Interviewer: The target is the flagellar hook-basal body complex protein FliE, from Pseudomonadota.

Target sequence: MTNSISSALNAYQQALVRIGSQIPAEETAKASSTQSDFQSMVTNALNSAVDLNKNAEAVTMQGIAGKADIQDVVLAVSNAEMALETVVAVRDTAIKAYKEIMQMTV

Starting minibinder: MSRKEIKKEGNDIIEELEDRTEEIAEKYVERVEEAKEEAAEEEDDDDDRRRRTERIVRLFLRILRIIRETLRELAKVFRYAFDELAKLLDQ

A model of the two together, with the target as the first chain:
Amino acid sequence: MTNSISSALNAYQQALVRIGSQIPAEETAKASSTQSDFQSMVTNALNSAVDLNKNAEAVTMQGIAGKADIQDVVLAVSNAEMALETVVAVRDTAIKAYKEIMQMTV
Amino acid sequence: MSRKEIKKEGNDIIEELEDRTEEIAEKYVERVEEAKEEAAEEEDDDDDRRRRTERIVRLFLRILRIIRETLRELAKVFRYAFDELAKLLDQ
């Protein structure tokens, strides 16, 4: 469980580094490519959060059936909550990057 | 459309995204807090461990439903904002 979240955060951070290192000079192409990269970043974070939330639902149902103890359920729910917070953080990062690029194209 | 006008409209779209996602996040916190308060009101000192576990599981399922709905709302707002930005940049 914790390894899945760490892997998602690491992949997200690696994606941010790649995007930041590939800023083209042309304004319209740069803005369009950057918008598509940020959309992908947010979409990937959303998809990861949906998957963690589905996993937490499954673990919680196993808790009802007596197949998972409550500690596993609490951890899975906490991971889903953290994934939602990550989506918000990804949005903030994407917005800041977009604004910086738009300011550079004065 | 001038470059200055494109930049202004893009910034307006981003500000709307910020405002709507903040509203969604605030609604999420309020809904989770309400769910926890309602579960606490259901507690009975006479309840055994199994009944307490069942209430906790119901609370978690409710929280997970709130998270799922919040993610759907966020996805809609992001899709709208990025679609509008794409239209703007195609001009």
């Amino acid at each position: 469980m914790t390894n899945s979240i760490s892997s998602a955060l690491n992949a997200y951070q690696q994606a941010l580094v790649r995007i930041g290192s590939q800023i083209p000079a042309e304004e319209t192409a740069k803005a369009s490519s950057t918008q598509s990269d940020f959309q992908s970043m947010v979409t990937n974070a959303l998809n990861s959060a949906v998957d963690l939330n589905k996993n937490a639902e499954a673990v919680t149902m196993q808790g009802i059936a007596g197949k998972a103890d409550i500690q596993d359920v609490v951890l899975a729910v906490s991971n889903a909550e953290m994934a939602l917070e990550t989506v918000v953080a990804v949005r903030d990062t994407a917005i800041k990057a977009y604004k910086e690029i738009m300011q550079m194209t004065v | 459309m001038s470059r200055k006008e494109i930049k202004k409209e893009g910034n307006d779209i981003i500000e709307e995204l910020e405002d709507r996602t903040e509203e969604i996040a605030e609604k999420y916190v309020e809904r989770v807090e309400e769910a926890k308060e309602e579960a606490a009101e259901e507690e009975d000192d006479d309840d055994d461990r199994r009944r307490r576990t069942e209430r906790i599981v119901r609370l978690f399922l409710r929280i997970l439903r709130i998270i799922r709905e919040t993610l759907r709302e966020l996805a809609k707002v992001f899709r709208y904002a990025f679609d509008e930005l794409a239209k703007l940049l195609d001009q």

Designer: All structures and binding effects here are model predictions, not experimental findings.

Interviewer: The first mutant has L64F and A86V. Binder Leu64 lies against target Ala56, Glu57 and Val77, its backbone hydrogen-bonded to Asn53; binder Ala86 grazes target Gln35. Can it out-bind the starting sequence?

Designer: No, it is predicted to fall short. Phe64 trades target Val77 for Leu9 and Thr60, Val86 meets Gln35, and the binder shifts. The ring may fit poorly here.

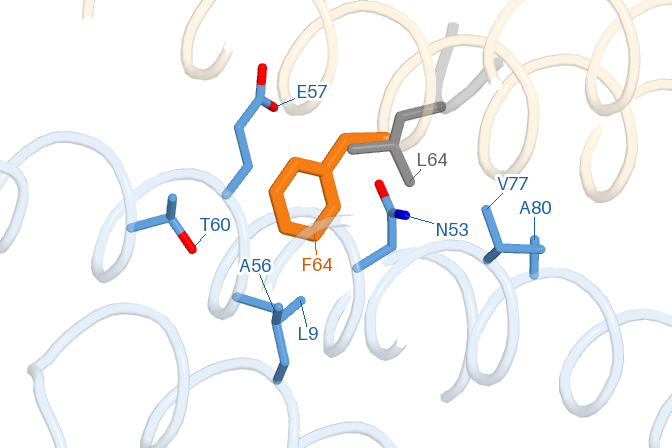
L64F near target Ala56, Glu57 and Thr60, with the old side chain gray, the new one orange and target residues blue. Only one of the repeated predictions is pictured each time, with dashes for its possible hydrogen bonds; the discussion ignores those that don't recur across predictions.

Interviewer: Would G10M with V57L hurt the grip? Binder Gly10, in helix 1, hardly reaches target Tyr98; Val57, in helix 2, touches target Ile64.

Designer: No, it is predicted to improve it. Met10 covers target Tyr98 and Met102, while Leu57 adds Gly63, Ile70 and Val73. Both longer side chains probably bury more hydrophobic surface. This mutant becomes the parent sequence.

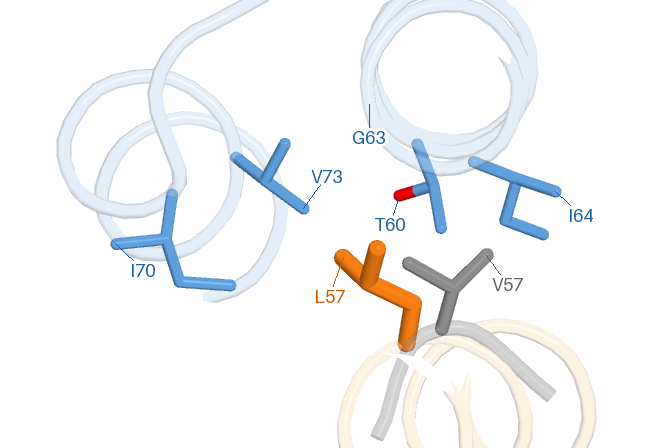
V57L among target Gly63, Ile64, Ile70 and Val73.

Interviewer: Is L57A with L61S a downgrade? Binder Leu57 fills that patch, and Leu61 rests on target Thr60, Met61 and Ile64.

Designer: Yes, a predicted downgrade. Ala57 keeps only target Ile64, and Ser61 just brushes Thr60. Shortening both probably uncovers the patch.

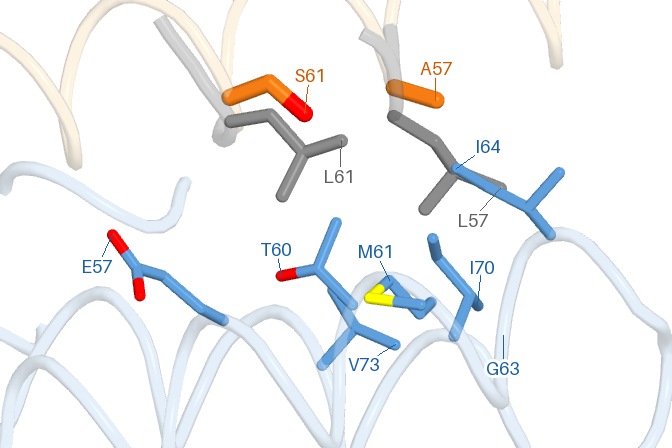
L57A and L61S opposite target Thr60, Met61, Ile64 and Val73.

Interviewer: L64Y and L85Y replace the binder leucines by target Ala56 and Gln35, respectively. Gain, loss or wash?

Designer: A large predicted loss. No reliable binding arrangement emerges, so contacts cannot explain it, and we keep the parent sequence.

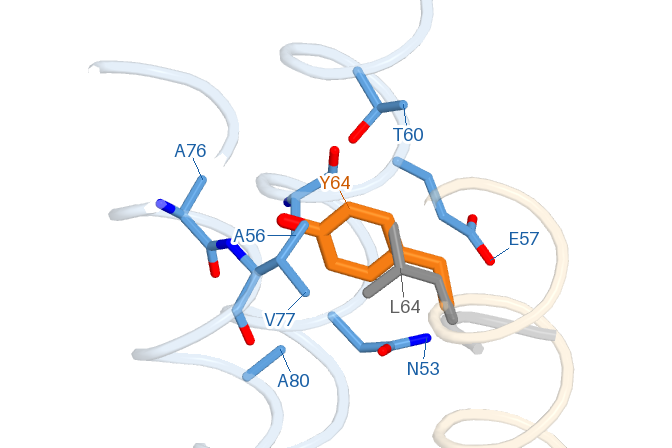
L64Y, laid onto the earlier design's pose, near target Asn53, Ala56 and Val77.

Interviewer: Take E18W, L64Y, R68Y and F82L. Binder Glu18 and Arg68 form salt bridges with target Lys99 and Glu57, Leu64 touches Ala56, and Phe82 meets Gln35, Gln39 and Val42. Does this retain, exceed or fall short of the parent's binding?

Designer: It falls far short in the prediction. Tyr64 and Tyr68 hydrogen-bond to target Thr60 and the Lys54 backbone, and Trp18 meets Arg91. But both salt bridges go and Leu82 loses target Val42, which may outweigh those additions.

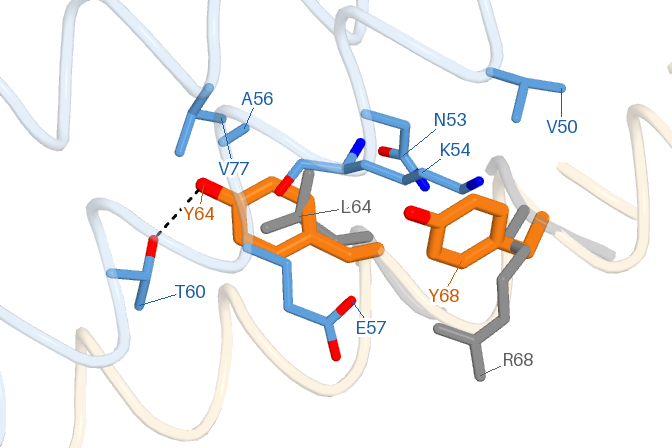
L64Y and R68Y beside target Lys54, Glu57 and Thr60.

Interviewer: Can F60L with L64M beat the parent sequence? Binder Phe60 covers target Val73, Val74 and Val77, and Leu64 shares Val77.

Designer: No, predicted binding is much weaker. Leu60 reaches only target Val77, and Met64 exchanges Asn53 and Glu57 for Ala80. Leucine seems too small for the valine cluster, though methionine may share the blame.

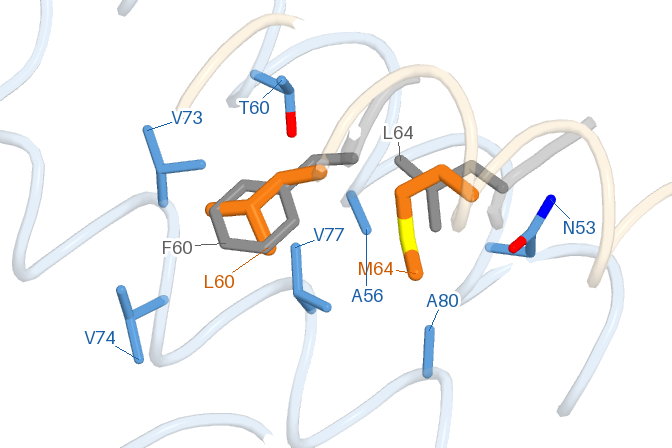
L64M and F60L near target Ala56, Val73, Val74 and Val77.

Interviewer: Binder Lys7 touches target Met102, and Thr21 hydrogen-bonds to target Arg91. Would K7R with T21S weaken the hold?

Designer: No, predicted binding holds steady. Ser21 keeps the hydroxyl and its bond, while Arg7 adds a bond to the target's Met102 backbone. Neither substitution is carried forward.

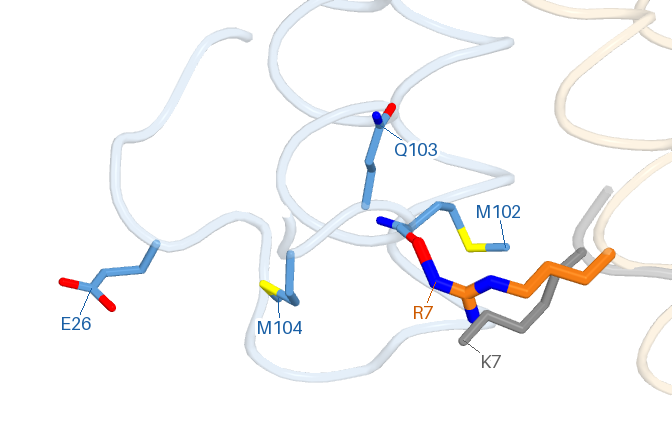
K7R beside target Met102 and Gln103.

Interviewer: Consider I56W, F60T, L71Y and F78Q. Binder Ile56 skims target Ile70, Phe60 covers the valines, Leu71 meets Ala49, Val50 and Leu84, and Phe78 meets Val42, Leu46 and Arg91. A step down?

Designer: Yes, a steep one in the model. Trp56 finds no lasting partner, Thr60 loses target Val73 and Val74, and Gln78 keeps only Arg91. Tyr71 bonds to the target's Leu84 backbone, which probably cannot repay losing two aromatic rings from hydrophobic patches.

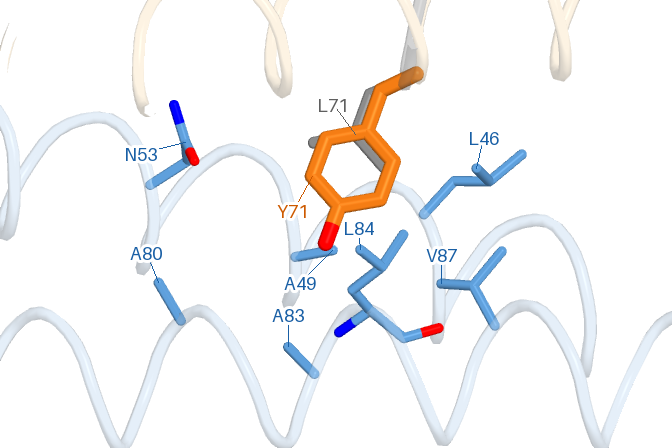
L71Y among target Ala49, Asn53 and Leu84.

Interviewer: Now I14V, I67L, L71M and F82A. Binder Ile14 touches target Ile95 and Tyr98; Ile67 touches Asn53, Ala80, Glu81 and Leu84; Leu71 shares Leu84; Phe82 reaches Val42. Up, down or level?

Designer: Predicted to be far down. Val14 loses target Ile95, Leu67 loses Asn53, Met71 leaves Val50 and Leu84, and Ala82 scarcely reaches Gln39. Packing apparently loosens along both helices.

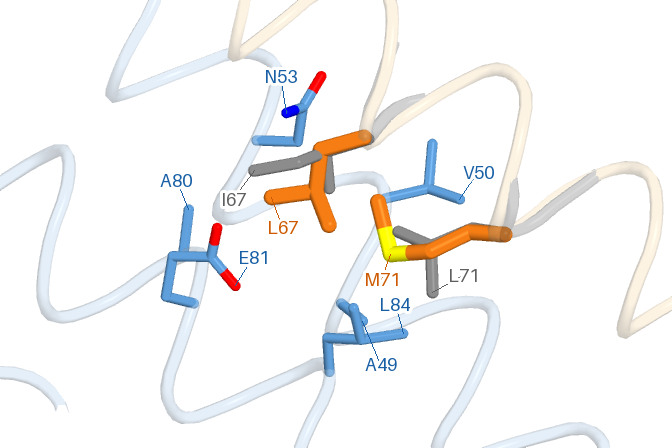
L71M and I67L near target Ala49, Asn53 and Leu84, with the old binder laid onto the new pose.

Interviewer: How does R3G, E22A, I67T and F82W compare with the parent sequence? Binder Arg3 and Glu22 lightly brush target Glu26 and Arg91, Ile67 spans Asn53 to Leu84, and Phe82 lies by Gln39 and Val42.

Designer: Its computed binding falls far short. Gly3 and Ala22 make no stable contact, and Thr67 keeps only target Asn53. Trp82 hydrogen-bonds to target Gln39 but leaves Val42, and the binder shifts. Threonine may be too short to span its site.

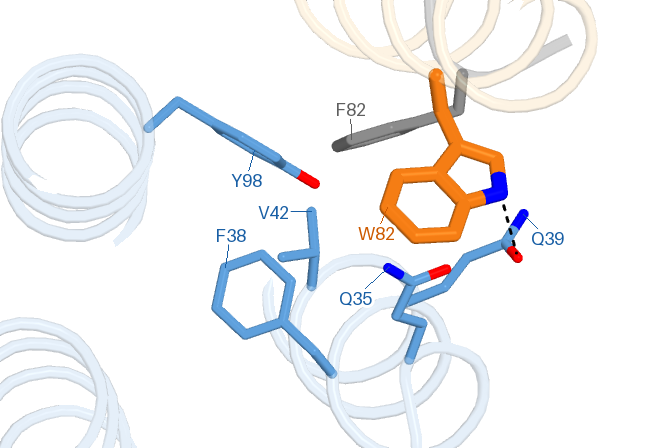
F82W near target Gln35, Gln39 and Tyr98.

Interviewer: Can L64H, L71V, F82T and L85Y bind better? The original binder residues touch target Ala56, Val50, Val42 and Gln35, respectively.

Designer: No, the prediction is far worse, with no trustworthy placement on the target. Altering so much of helix 2's hydrophobic face may be responsible.

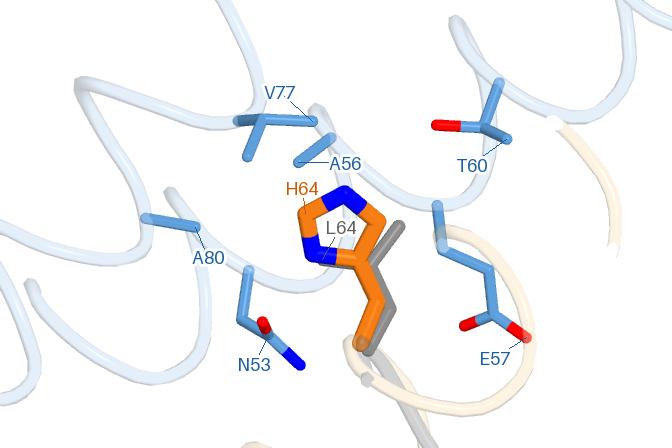
L64H near target Asn53, Ala56 and Glu57.

Interviewer: Would M10R, F60L, L85M and L89V loosen the grip? Binder Met10 covers target Tyr98 and Met102, Phe60 the valines, and both leucines Gln35.

Designer: Yes, predicted binding weakens. Met85 keeps target Gln35, but Arg10 only skims its partners, Val89 loses touch, and Leu60 again holds just Val77. Reduced hydrophobic coverage is the likely cost.

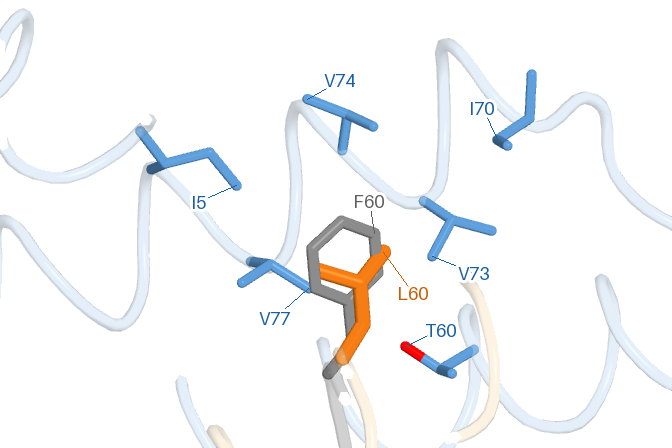
F60L opposite target Val73, Val74 and Val77.

Interviewer: Is K7H with N11K a downgrade? Binder Lys7 touches target Met102, while Asn11 has no regular partner.

Designer: No, a lateral move in the model. His7 keeps target Met102 and Lys11 grazes it, while binder Met10 loses it. Little new surface seems to be buried, and the parent sequence stays.

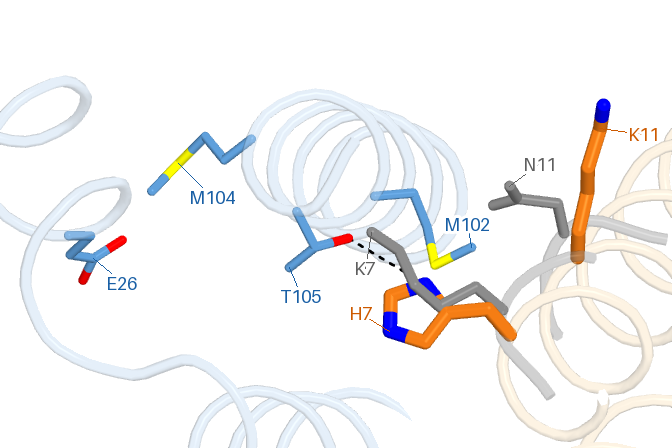
K7H and N11K around target Met102.

Interviewer: L64K and F78L change the binder leucine by target Ala56 and Val77 and the ring over Val42 and Leu46. Gain, loss or wash?

Designer: A heavy predicted loss, without a dependable complex to inspect. A charge beside target Val77 or a smaller residue at binder position 78 could each be costly.

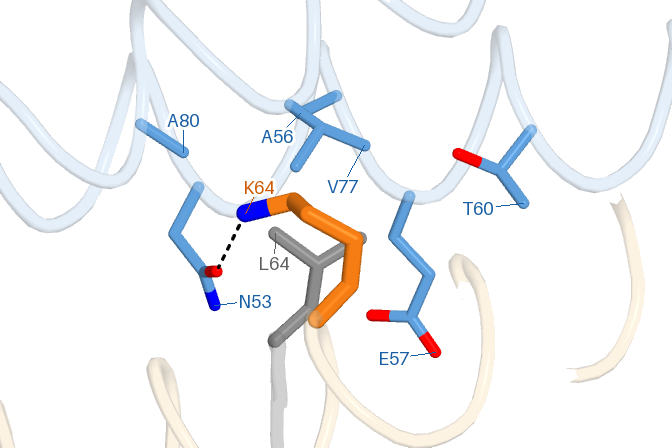
L64K near target Ala56, Glu57 and Val77.

Interviewer: With F60H and I67Y, is binding retained, exceeded or reduced? Binder Phe60 covers the target valines, and Ile67 sits between Asn53 and Leu84.

Designer: Greatly reduced, by prediction. Polar His60 hardly meets the valines. Tyr67 bonds to the backbone of target Ala80 and Leu84, but binder Thr70 and Leu71 lose Leu84, suggesting that the ring displaces its neighbours.

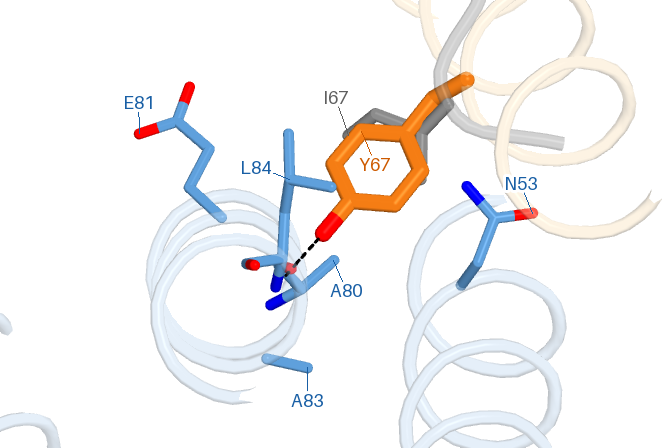
I67Y beside target Ala80, Glu81 and Leu84.

Interviewer: Can Y28F, F78Y, F82Y and L89I outdo the parent sequence? Binder Tyr28 touches target Leu84, both phenylalanines touch Val42, and Leu89 meets Ser32 and Gln35.

Designer: No, it is predicted to fall far short. Phe28 keeps target Leu84, Tyr78 adds a bond to the Val87 backbone, Tyr82 keeps only Gln39, and Ile89 only Gln35. Burying hydroxyls may be costly, but the contacts don't fully explain so large a drop.

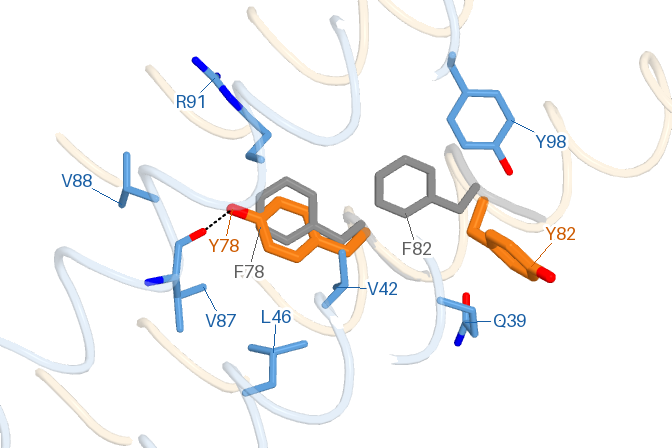
F78Y and F82Y near target Gln39, Val42 and Val87, with the old binder laid onto the new pose.

Interviewer: Would R3E, K4R, L17I and L61K hurt? Binder Arg3 grazes target Glu26, Lys4 has no partner, Leu17 touches Ile95, and Leu61 rests on Thr60, Met61 and Ile64.

Designer: No, binding is expected to hold steady. Glu3 brushes target Val106, Arg4 stays free, and Ile17 and Lys61 only skim their old partners. These positions seem forgiving, but the parent sequence stays.

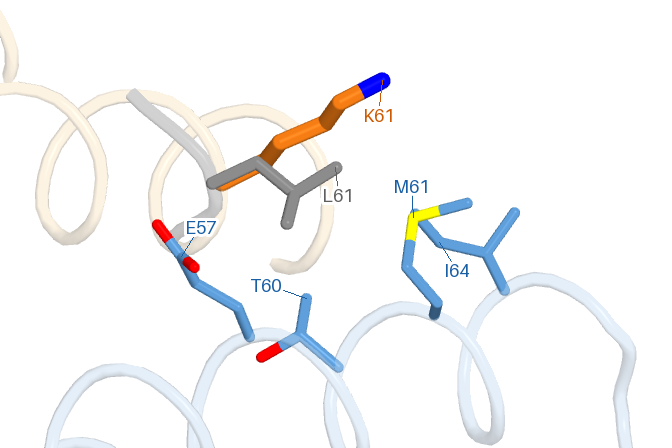
L61K beside target Thr60, Met61 and Ile64.

Interviewer: Binder Glu18 pairs with target Lys99, and Leu71 touches Ala49, Val50 and Leu84. Is E18Y with L71M a step down?

Designer: Yes, in the prediction. Tyr18 lies against target Arg91 and Ile95 but cannot form the salt bridge, and Met71 loses Leu84. Either change could account for it.

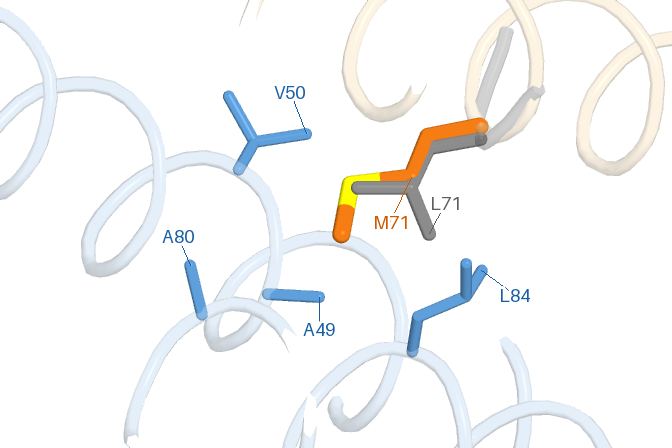
L71M near target Ala49, Val50 and Leu84, with the old binder laid onto the new pose.

Interviewer: Take K7R, N11L, L64N and I67R. Binder Lys7 touches target Met102, Asn11 is unengaged, Leu64 lies by Ala56, Glu57 and Val77, and Ile67 spans Asn53 to Leu84. Gain, loss or wash?

Designer: A predicted gain, and all four are carried forward. Arg7 only grazes target Met102, but Leu11 settles against Lys99, Met102 and Gln103. Asn64 hydrogen-bonds to target Thr60 and the Ala56 backbone. Arg67 preserves isoleucine's contacts, adding a hydrogen bond to target Asn53 and a salt bridge to Glu81, which binder Tyr28 now also hydrogen-bonds. These polar side chains probably match the target's polar middle, though the credit cannot be divided.

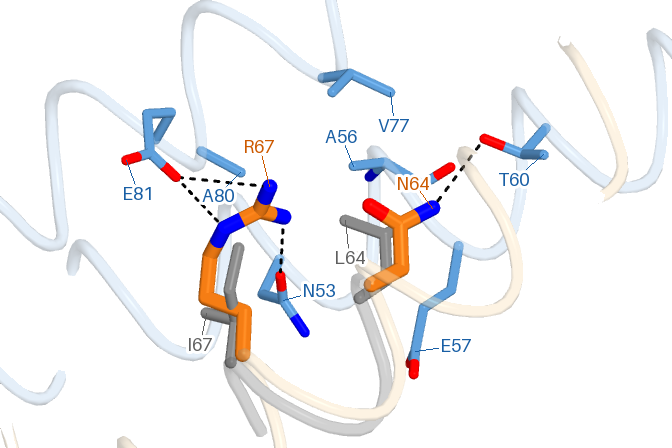
L64N and I67R among target Asn53, Ala56, Thr60 and Glu81.

Interviewer: Which design is best overall?

Designer: That mutant, which carries K7R, G10M, N11L, V57L, L64N and I67R. It is predicted to bind far better than the start, with a confidently modelled interface.

Final sequence: MSRKEIRKEMLDIIEELEDRTEEIAEKYVERVEEAKEEAAEEEDDDDDRRRRTERILRLFLRINRIRRETLRELAKVFRYAFDELAKLLDQ

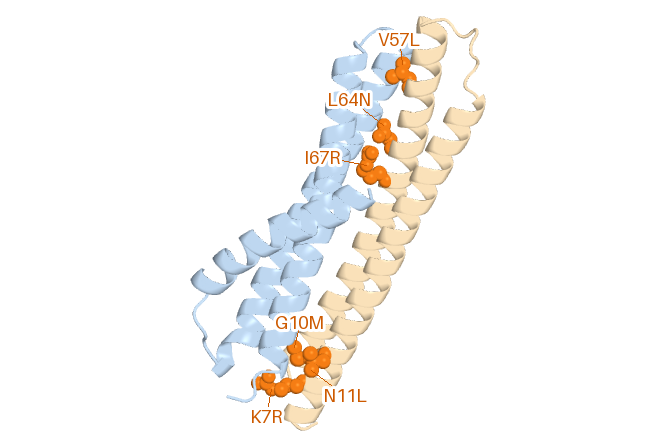
The whole final complex, with the target pale blue, the binder pale orange and side chains that differ from the start as orange spheres.

Interviewer: What does this target want from a binder?

Designer: The predictions favor hydrophobic anchors flanking a polar centre. On helix 2, binder Leu57 and Phe60 cover target Ile64, Ile70 and the valines at 73, 74 and 77. Further along, Leu71 meets target Ala49 and Val50, while Phe78 and Phe82 share Val42. Between them, Asn64, Arg67 and Arg68 answer target Asn53, Thr60, Glu81 and Glu57 with hydrogen bonds and salt bridges.

On helix 1, they favor nonpolar Met10, Leu11 and Ile14 along target Ile95 to Gln103, an acid at 18 for target Lys99, and a hydroxyl at 21 for Arg91. Binder positions 3, 4, 7, 17 and 61 tolerate the substitutions seen in the tied mutants.

They disfavor rings at binder position 64, replacing the phenylalanines at 60, 78 and 82, and trading anchor packing or salt bridges for an extra hydrogen bond. Since the substitutions come in groups, each single-position preference remains an inference.